Interviewer: The target is a phosphoesterase from Bacillota, possibly just one domain of it: MKIAVLGDSHGQTENIDWAMESIAAEDIDYIIHTGDNFDDMKYIAENSDVKTIGVRGNYDTHPEGKDELLETFGEKKFFVTHGHRYGVKYGLEKIFYRGKELEADVVIFGHSHVPHYSIEEGMILLNPGSISIPRGNSSKCYAIITIDEDISVAFVEL

The starting binder is a nanobody, numbered sequentially rather than by an antibody scheme: QVQLQESGGGLVQAGGSLRLSCAASGSIPRNSVLTWYRQAPGKQREWVATMFETISPTYASSVEGRFTLSRDNAKNTVYLQMNSLKPEDTAVYYCNLPYRRHAYWGQGTQVTVSS

Modelled complex:
């Protein structure tokens, strides 16, 4: 099972289309969008046959969509949130403790526009970065999560 | 199956420089990431910087502009160049390779920055 994770696309449909061309070259079963914006997730869902889910970010003013998702993929529990409510630009302690409270195997967030991958007490913390507006001199990128007997993470540059 | 060995730590005066090495051996996975952490006495482990295979490196705000990652693929070694060192950078530095549900750790290298 392969999951493409992207976010912080900020309505840049040209960058979304470019990311979707890259994703189409992969054998992807699901797409997760980390927010900013929820409408970008809907755009992807309307223009792809791949099952797509996403969350609201801090720039989402319309009430549609959820701020947090708790989903199961391959018997693994995924906690998905944009991360702005957990101060992820300043540290990961709050989102880590929220993930532990929810008994998540994988925590997926965005907001900082900087890719991140770490494992803390057996829990994966993942930020796919931004496909549109990377920060900290990072790349425009997304992530692929592969679930087989275990979980692996890879980043793809656009 | 992966083994990590840090080296290059030591004592240095404030404003000085050190270069840490993390040598990886064994069955190194494709698209692996290698991360530097540090831990000062009585404090929690702190993320420092991440070397990706396929995208640009990332840095904690406390070290950005002072620390630089590089690598030598032939030696399976990642370097952390630490410039303009401050007493606050004093810590044991660990390299880490997350793979699947496991994180491989080195044993650490001590960096001490005197005022």
């Amino acid at each position: 099972m392969k999951i493409a994770v992207l976010g912080d696309s900020h309505g840049q449909t040209e960058n979304i289309d470019w990311a979707m061309e890259s994703i189409a070259a992969e054998d992807i079963d699901y797409i997760i969008h980390t927010g900013d914006n929820f409408d970008d997730m809907k755009y992807i869902a309307e223009n792809s046959d791949v099952k797509t889910i996403g969350v609201r970010g801090n720039y989402d003013t319309h009430p549609e969509g959820k701020d947090e998702l708790l989903e199961t993929f391959g018997e693994k529990k995924f906690f998905v949130t944009h991360g702005h409510r957990y101060g992820v630009k300043y540290g990961l302690e709050k989102i880590f403790y929220r993930g532990k409270e929810l008994e998540a195997d994988v925590v997926i967030f965005g907001h900082s526009h900087v890719p991140h991958y770490s494992i803390e007490e057996g829990m994966i913390l993942l930020n796919p970065g931004s496909i549109s507006i990377p920060r900290g001199n990072s790349s425009k990128c997304y992530a692929i999560i592969t679930i087989d007997e275990d979980i692996s993470v890879a980043f793809v540059e656009l | 199956q992966v083994q990590l060995q840090e080296s290059g730590g030591g004592l240095v005066q404030a404003g000085g420089s050190l270069r840490l090495s993390c040598a990886a051996s064994g069955s190194i996975p494709r698209n692996s990431v290698l991360t530097w952490y540090r831990q000062a006495p009585g404090k929690q482990r702190e993320w420092v910087a991440t070397m990706f295979e396929t995208i640009s490196p990332t840095y904690a705000s406390s070290v950005e502009g002072r620390f630089t990652l590089s690598r030598d693929n032939a030696k399976n070694t990642v370097y952390l160049q630490m410039n303009s060192l401050k007493p606050e950078d004093t810590a044991v530095y660990y390299c880490n390779l997350p793979y699947r549900r496991h994180a491989y750790w080195g044993q650490g290298t001590q960096v001490t920055v005197s005022s």

How does it sit?

Designer: The binder's CDR2 lies against target Pro115, Ser139 and Phe155, while CDR3 reaches Tyr117, Ile119 and Asp150. CDR1 touches target Tyr117 and Ala154, and framework Arg45 forms a salt bridge with target Glu120. All structures and outcomes here are computed, so they are plausible guesses rather than measurements.

Interviewer: What happens with F52D/Y99I?

Designer: Binder Phe52 rests on target Pro115 and Phe155, and Tyr99 grazes Tyr117 and Ile119. Computed binding goes down sharply, with no reliable pose. A charged aspartate probably suits that nonpolar patch poorly, though either swap could be responsible.

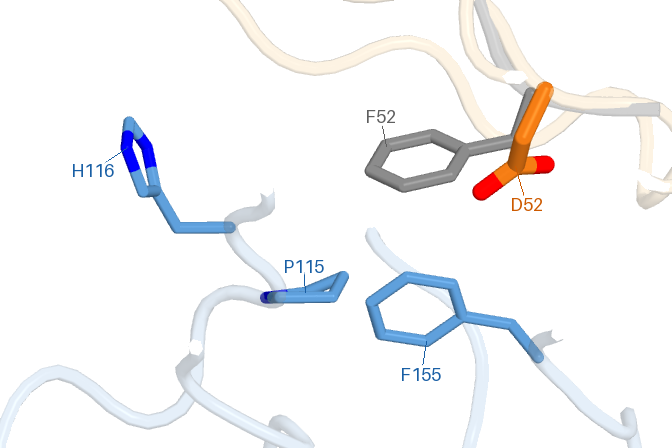
F52D is overlaid on the earlier pose near target Pro115 and Phe155, with the old side chain gray, the new one orange and target residues blue. Each close-up shows one of several predicted models, with close polar atoms joined by dashes; the discussion ignores those that don't recur across predictions.

Interviewer: And R100A alone?

Designer: Binder Arg100 makes a salt bridge with target Asp148 and leans on Asp150. The mutant ranks far worse and cannot be placed with confidence. Alanine has neither charge nor reach, so this acidic stretch likely needs one or both.

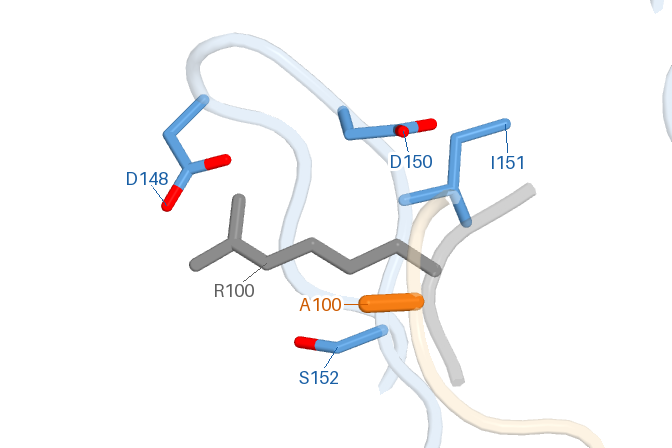
R100A is overlaid on the earlier pose beside target Asp148 and Asp150.

Interviewer: How about T54Y/I55P?

Designer: Binder Thr54 hydrogen-bonds to the backbone of target Phe155, and Ile55 nestles among Pro115, Ser139, Cys141, Phe155 and Glu157. Predicted affinity is much lower, and the pose is uncertain. Tyrosine may be too long to keep the bond, or proline may distort the loop.

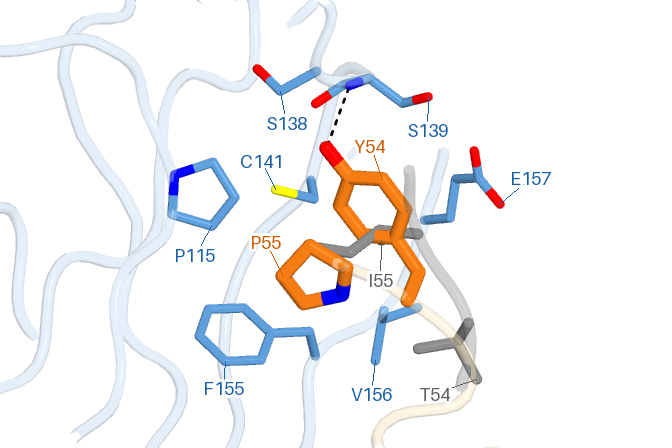
T54Y/I55P is shown with target Pro115, Cys141 and Phe155.

Interviewer: What does N31L/P98Y do?

Designer: Binder Asn31 touches target Ala154, and Pro98 sits against Tyr117 and Ile119. The pair underperforms badly in silico, with no trustworthy placement. Tyrosine might crowd the space proline fills, but I cannot separate that from the leucine's effect.

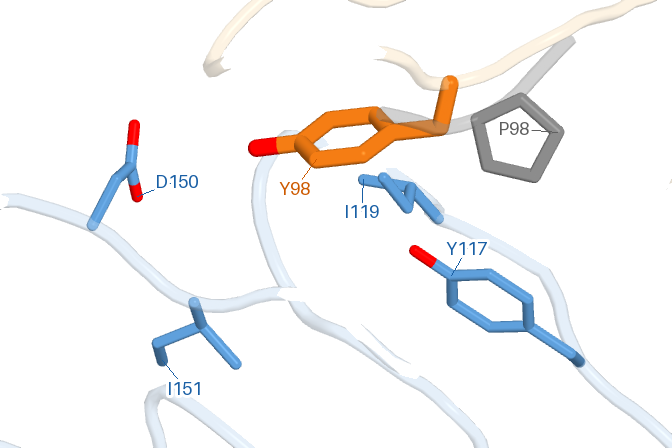
P98Y is overlaid on the earlier pose near target Tyr117 and Ile119.

Interviewer: What about P98L/R101A?

Designer: This again replaces the binder's proline against target Tyr117 and Ile119, along with Arg101, which touches Asp150 but lies near the similarly charged Lys76. It is computed to be strongly unfavorable, and no clear pose emerges. Any relief of repulsion may be outweighed by leucine's bulk or lost contact with Asp150.

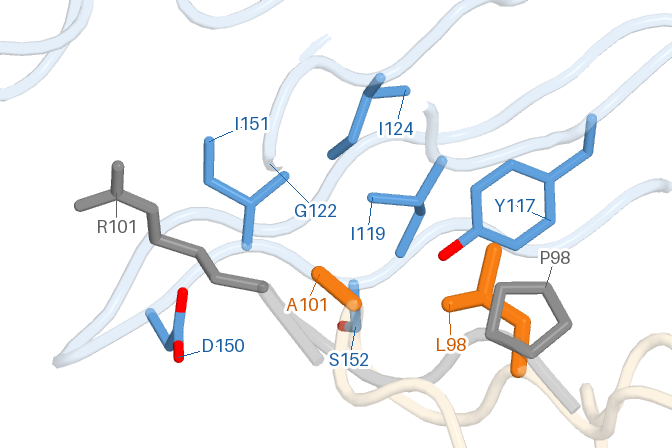
P98L/R101A is overlaid on the earlier pose with target Tyr117, Ile119 and Asp150.

Interviewer: And T54S/P98W?

Designer: Those binder positions supply the bond to target Phe155 and the contact with Tyr117 and Ile119. The mutant ranks far worse, without a dependable pose. Serine keeps a hydroxyl, so I suspect the large tryptophan more, though neither swap is isolated.

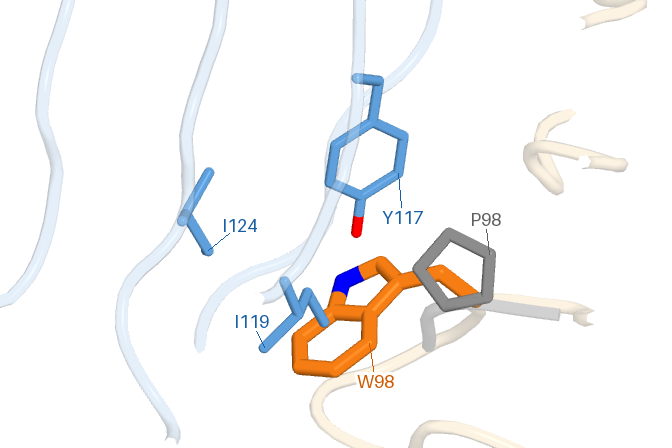
P98W is overlaid on the earlier pose near target Tyr117, Ile119 and Ile124.

Interviewer: How does N31I/T54F fare?

Designer: It replaces the binder's asparagine on target Ala154 and its threonine bonded to Phe155. Computed binding goes down, and the placement is unresolved. Phenylalanine has no side-chain group for that hydrogen bond, which may contribute.

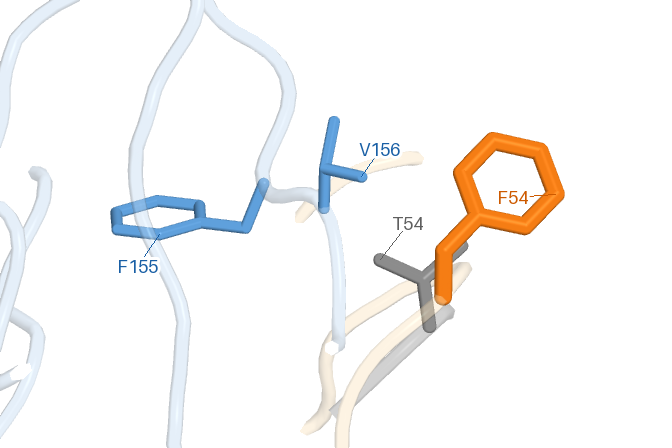
T54F is shown beside target Phe155 and Val156.

Interviewer: What comes of S56Y/R101M?

Designer: Binder Ser56 touches target Ser138 and bonds to Ser139 through both backbone and side chain, while Arg101 lies by Asp150 and Lys76. Predicted affinity is far lower, with no convincing pose. A rigid ring may fit this polar loop poorly, or methionine may be a poor neighbour for Asp150.

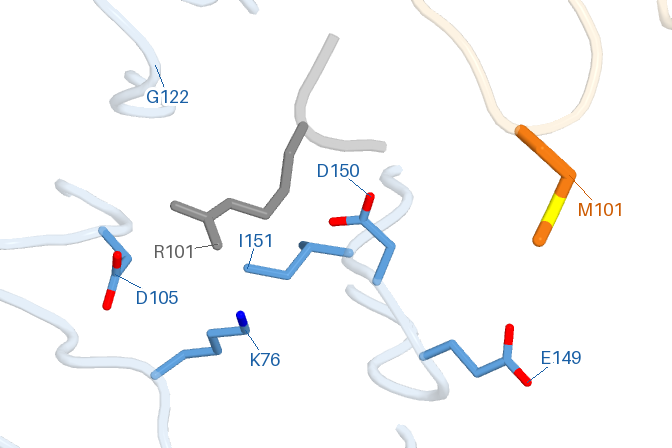
R101M is overlaid on the earlier pose near target Lys76 and Asp150.

Interviewer: What comes of S56R/R101H?

Designer: The same binder serine, bonded to target Ser139, and arginine, near Asp150 and Lys76, are replaced. This mutant outperforms the start by a wide margin in silico and becomes the running best. Arg56 keeps the backbone bond to target Ser139 and adds bonds to Asn137, including its backbone. His101 just brushes target Ile119, Gly122 and Asp150, and binder Gln44 gains a bond to Glu93. Arginine's flexible reach and histidine's mostly neutral ring, easing repulsion from Lys76, could both help.

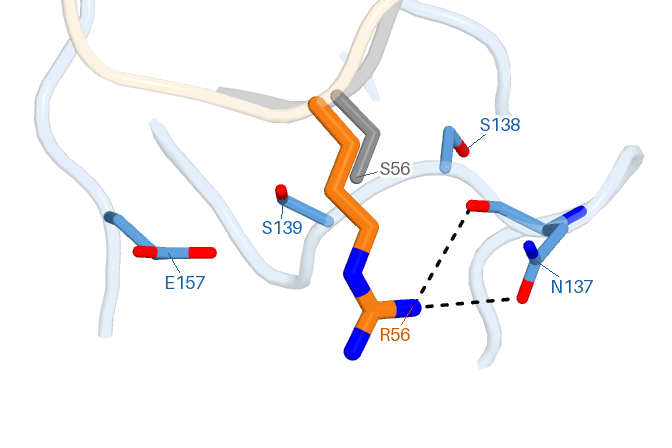
S56R is shown with target Asn137, Ser138 and Ser139.

Interviewer: On that design, what does F52L/P98I do?

Designer: Binder Phe52 covers target Pro115 and Phe155, and Pro98 meets Tyr117 and Ile119. The mutant ranks far worse than the running best. Leu52 reaches only Phe155, while Ile98 adds target Ser118. Binder His101 gains contact with Ile124 and a backbone bond to Ile151, but Asn31 leaves Ala154 and Gln44 loses Glu93. The binder may be shifting to accommodate isoleucine, or missing the ring's coverage of Pro115.

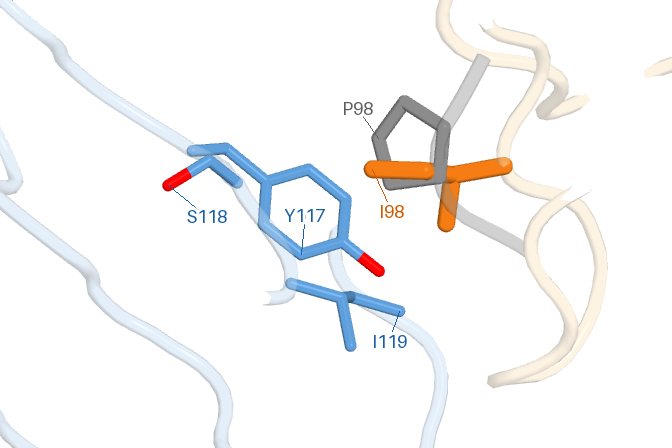
P98I is shown against target Tyr117, Ser118 and Ile119.

Interviewer: And V33I/R56P?

Designer: Binder Val33 rests on target Tyr117, and Arg56 bonds to Asn137 and Ser139. Computed binding goes down steeply, leaving the pose in doubt. Proline cannot donate hydrogen bonds from backbone or side chain, a likely cost here, although isoleucine might also crowd Tyr117.

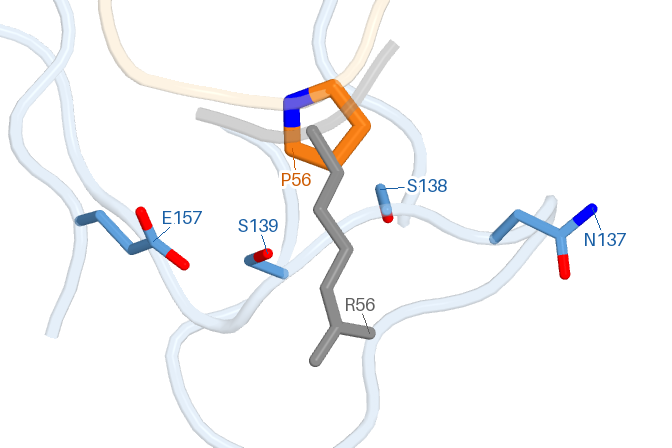
R56P is shown near target Asn137 and Ser139.

Interviewer: How about F52V/P98M?

Designer: The binder's ring on target Pro115 and Phe155 is replaced, as is its proline on Tyr117 and Ile119. The pair is computed to be very unfavorable, with no settled pose. Valine may be too small for its patch, or methionine too long for its own.

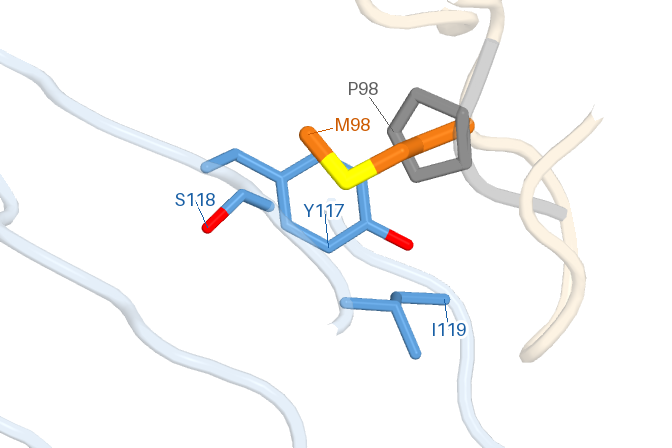
P98M is overlaid on the earlier pose beside target Tyr117 and Ile119.

Interviewer: What happens with P98A/Y99W?

Designer: Binder Pro98 contacts target Tyr117 and Ile119, while Tyr99 now only skims Ile119. Predicted affinity is higher, and both swaps join the running best. Ala98 touches just Tyr117, and Trp99 lightly meets Tyr117 and Ile119. Binder Arg100 gains a backbone bond to target Tyr117 and contacts with Ile151 and Ser152, though Gln44 loses Glu93. A small residue at 98 may let CDR3 settle closer, consistent with the larger replacements, but tryptophan could share the credit.

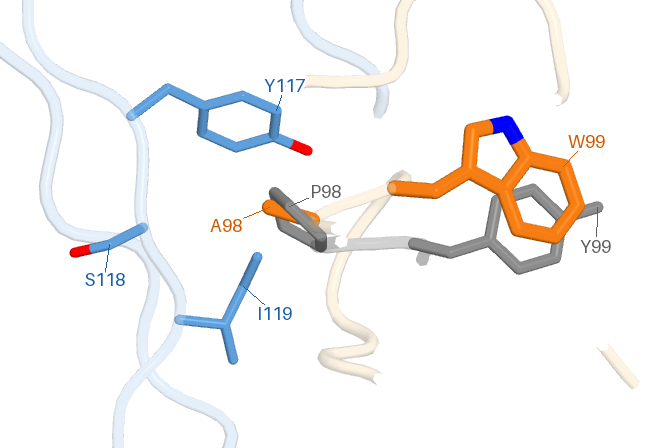
P98A/Y99W is shown with target Tyr117, Ser118 and Ile119.

Interviewer: And I55Y/T58N?

Designer: Binder Ile55 fills the hollow around target Pro115, Cys141 and Phe155, and Thr58 lies on Val114 and Pro115. The mutant falls far behind, underperforming in silico with no credible pose. Tyrosine could overfill the hollow, or asparagine could be too polar for its neighbours.

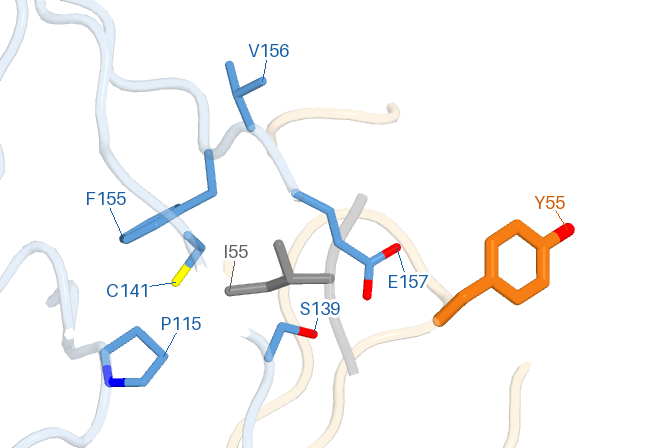
I55Y is overlaid on the earlier pose among target Pro115, Cys141 and Phe155.

Interviewer: What about T58A alone?

Designer: That trims the binder's threonine on target Val114 and Pro115. The mutant ranks better, so the swap is kept. Ala58 makes only slight contact with target Val114, Gly136 and Ser138. However, binder Trp47 now meets Val114, and Tyr59 touches Asn137 and forms a backbone-to-backbone bond with Gly136. Less bulk probably lets these neighbours approach.

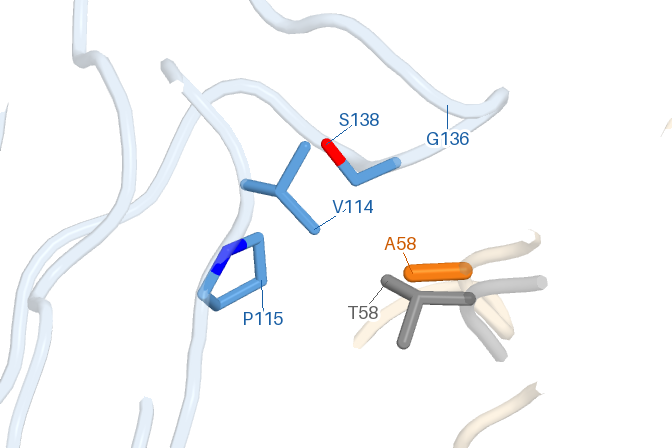
T58A is shown near target Val114, Pro115, Gly136 and Ser138.

Interviewer: Which design is best overall?

Designer: The one carrying S56R/T58A/P98A/Y99W/R101H: QVQLQESGGGLVQAGGSLRLSCAASGSIPRNSVLTWYRQAPGKQREWVATMFETIRPAYASSVEGRFTLSRDNAKNTVYLQMNSLKPEDTAVYYCNLAWRHHAYWGQGTQVTVSS

It ranks far better than the start, with a confidently predicted interface. In it, binder Arg100 forms a salt bridge with target Asp150, and His101 hydrogen-bonds to the same residue. Binder Gln44 again bonds to Glu93, and Glu64 reaches Gly136 and Asn137.

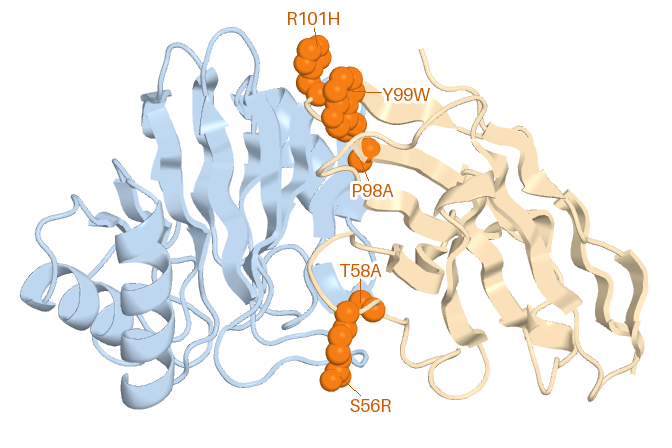
The final complex shows the target in pale blue, the binder in pale orange and the changed side chains as orange spheres.

Interviewer: So what does this target want from a binder?

Designer: The predictions favor nonpolar cover for target Pro115 and Phe155, supplied by the binder's aromatic Phe52 and branched Ile55, with Thr54 bonding to the backbone alongside. They favor hydrogen-bonding partners for the target's Gly136 to Ser139 loop, such as binder Arg56 and the Tyr59 backbone. Positive charges suit the acidic sites, with binder Arg100 at target Asp150 and Arg45 at Glu120, while histidine appears to suit binder position 101.

Small side chains at binder 58, and probably at 98 alongside Trp99, seem to let neighbours make better contacts. The predictions argue against trimming Arg100 to alanine. More tentatively, since these swaps come in pairs, avoid bulk at binder 98, smaller or charged residues at 52, aromatic rings at 54 to 56, and proline at 55 or 56.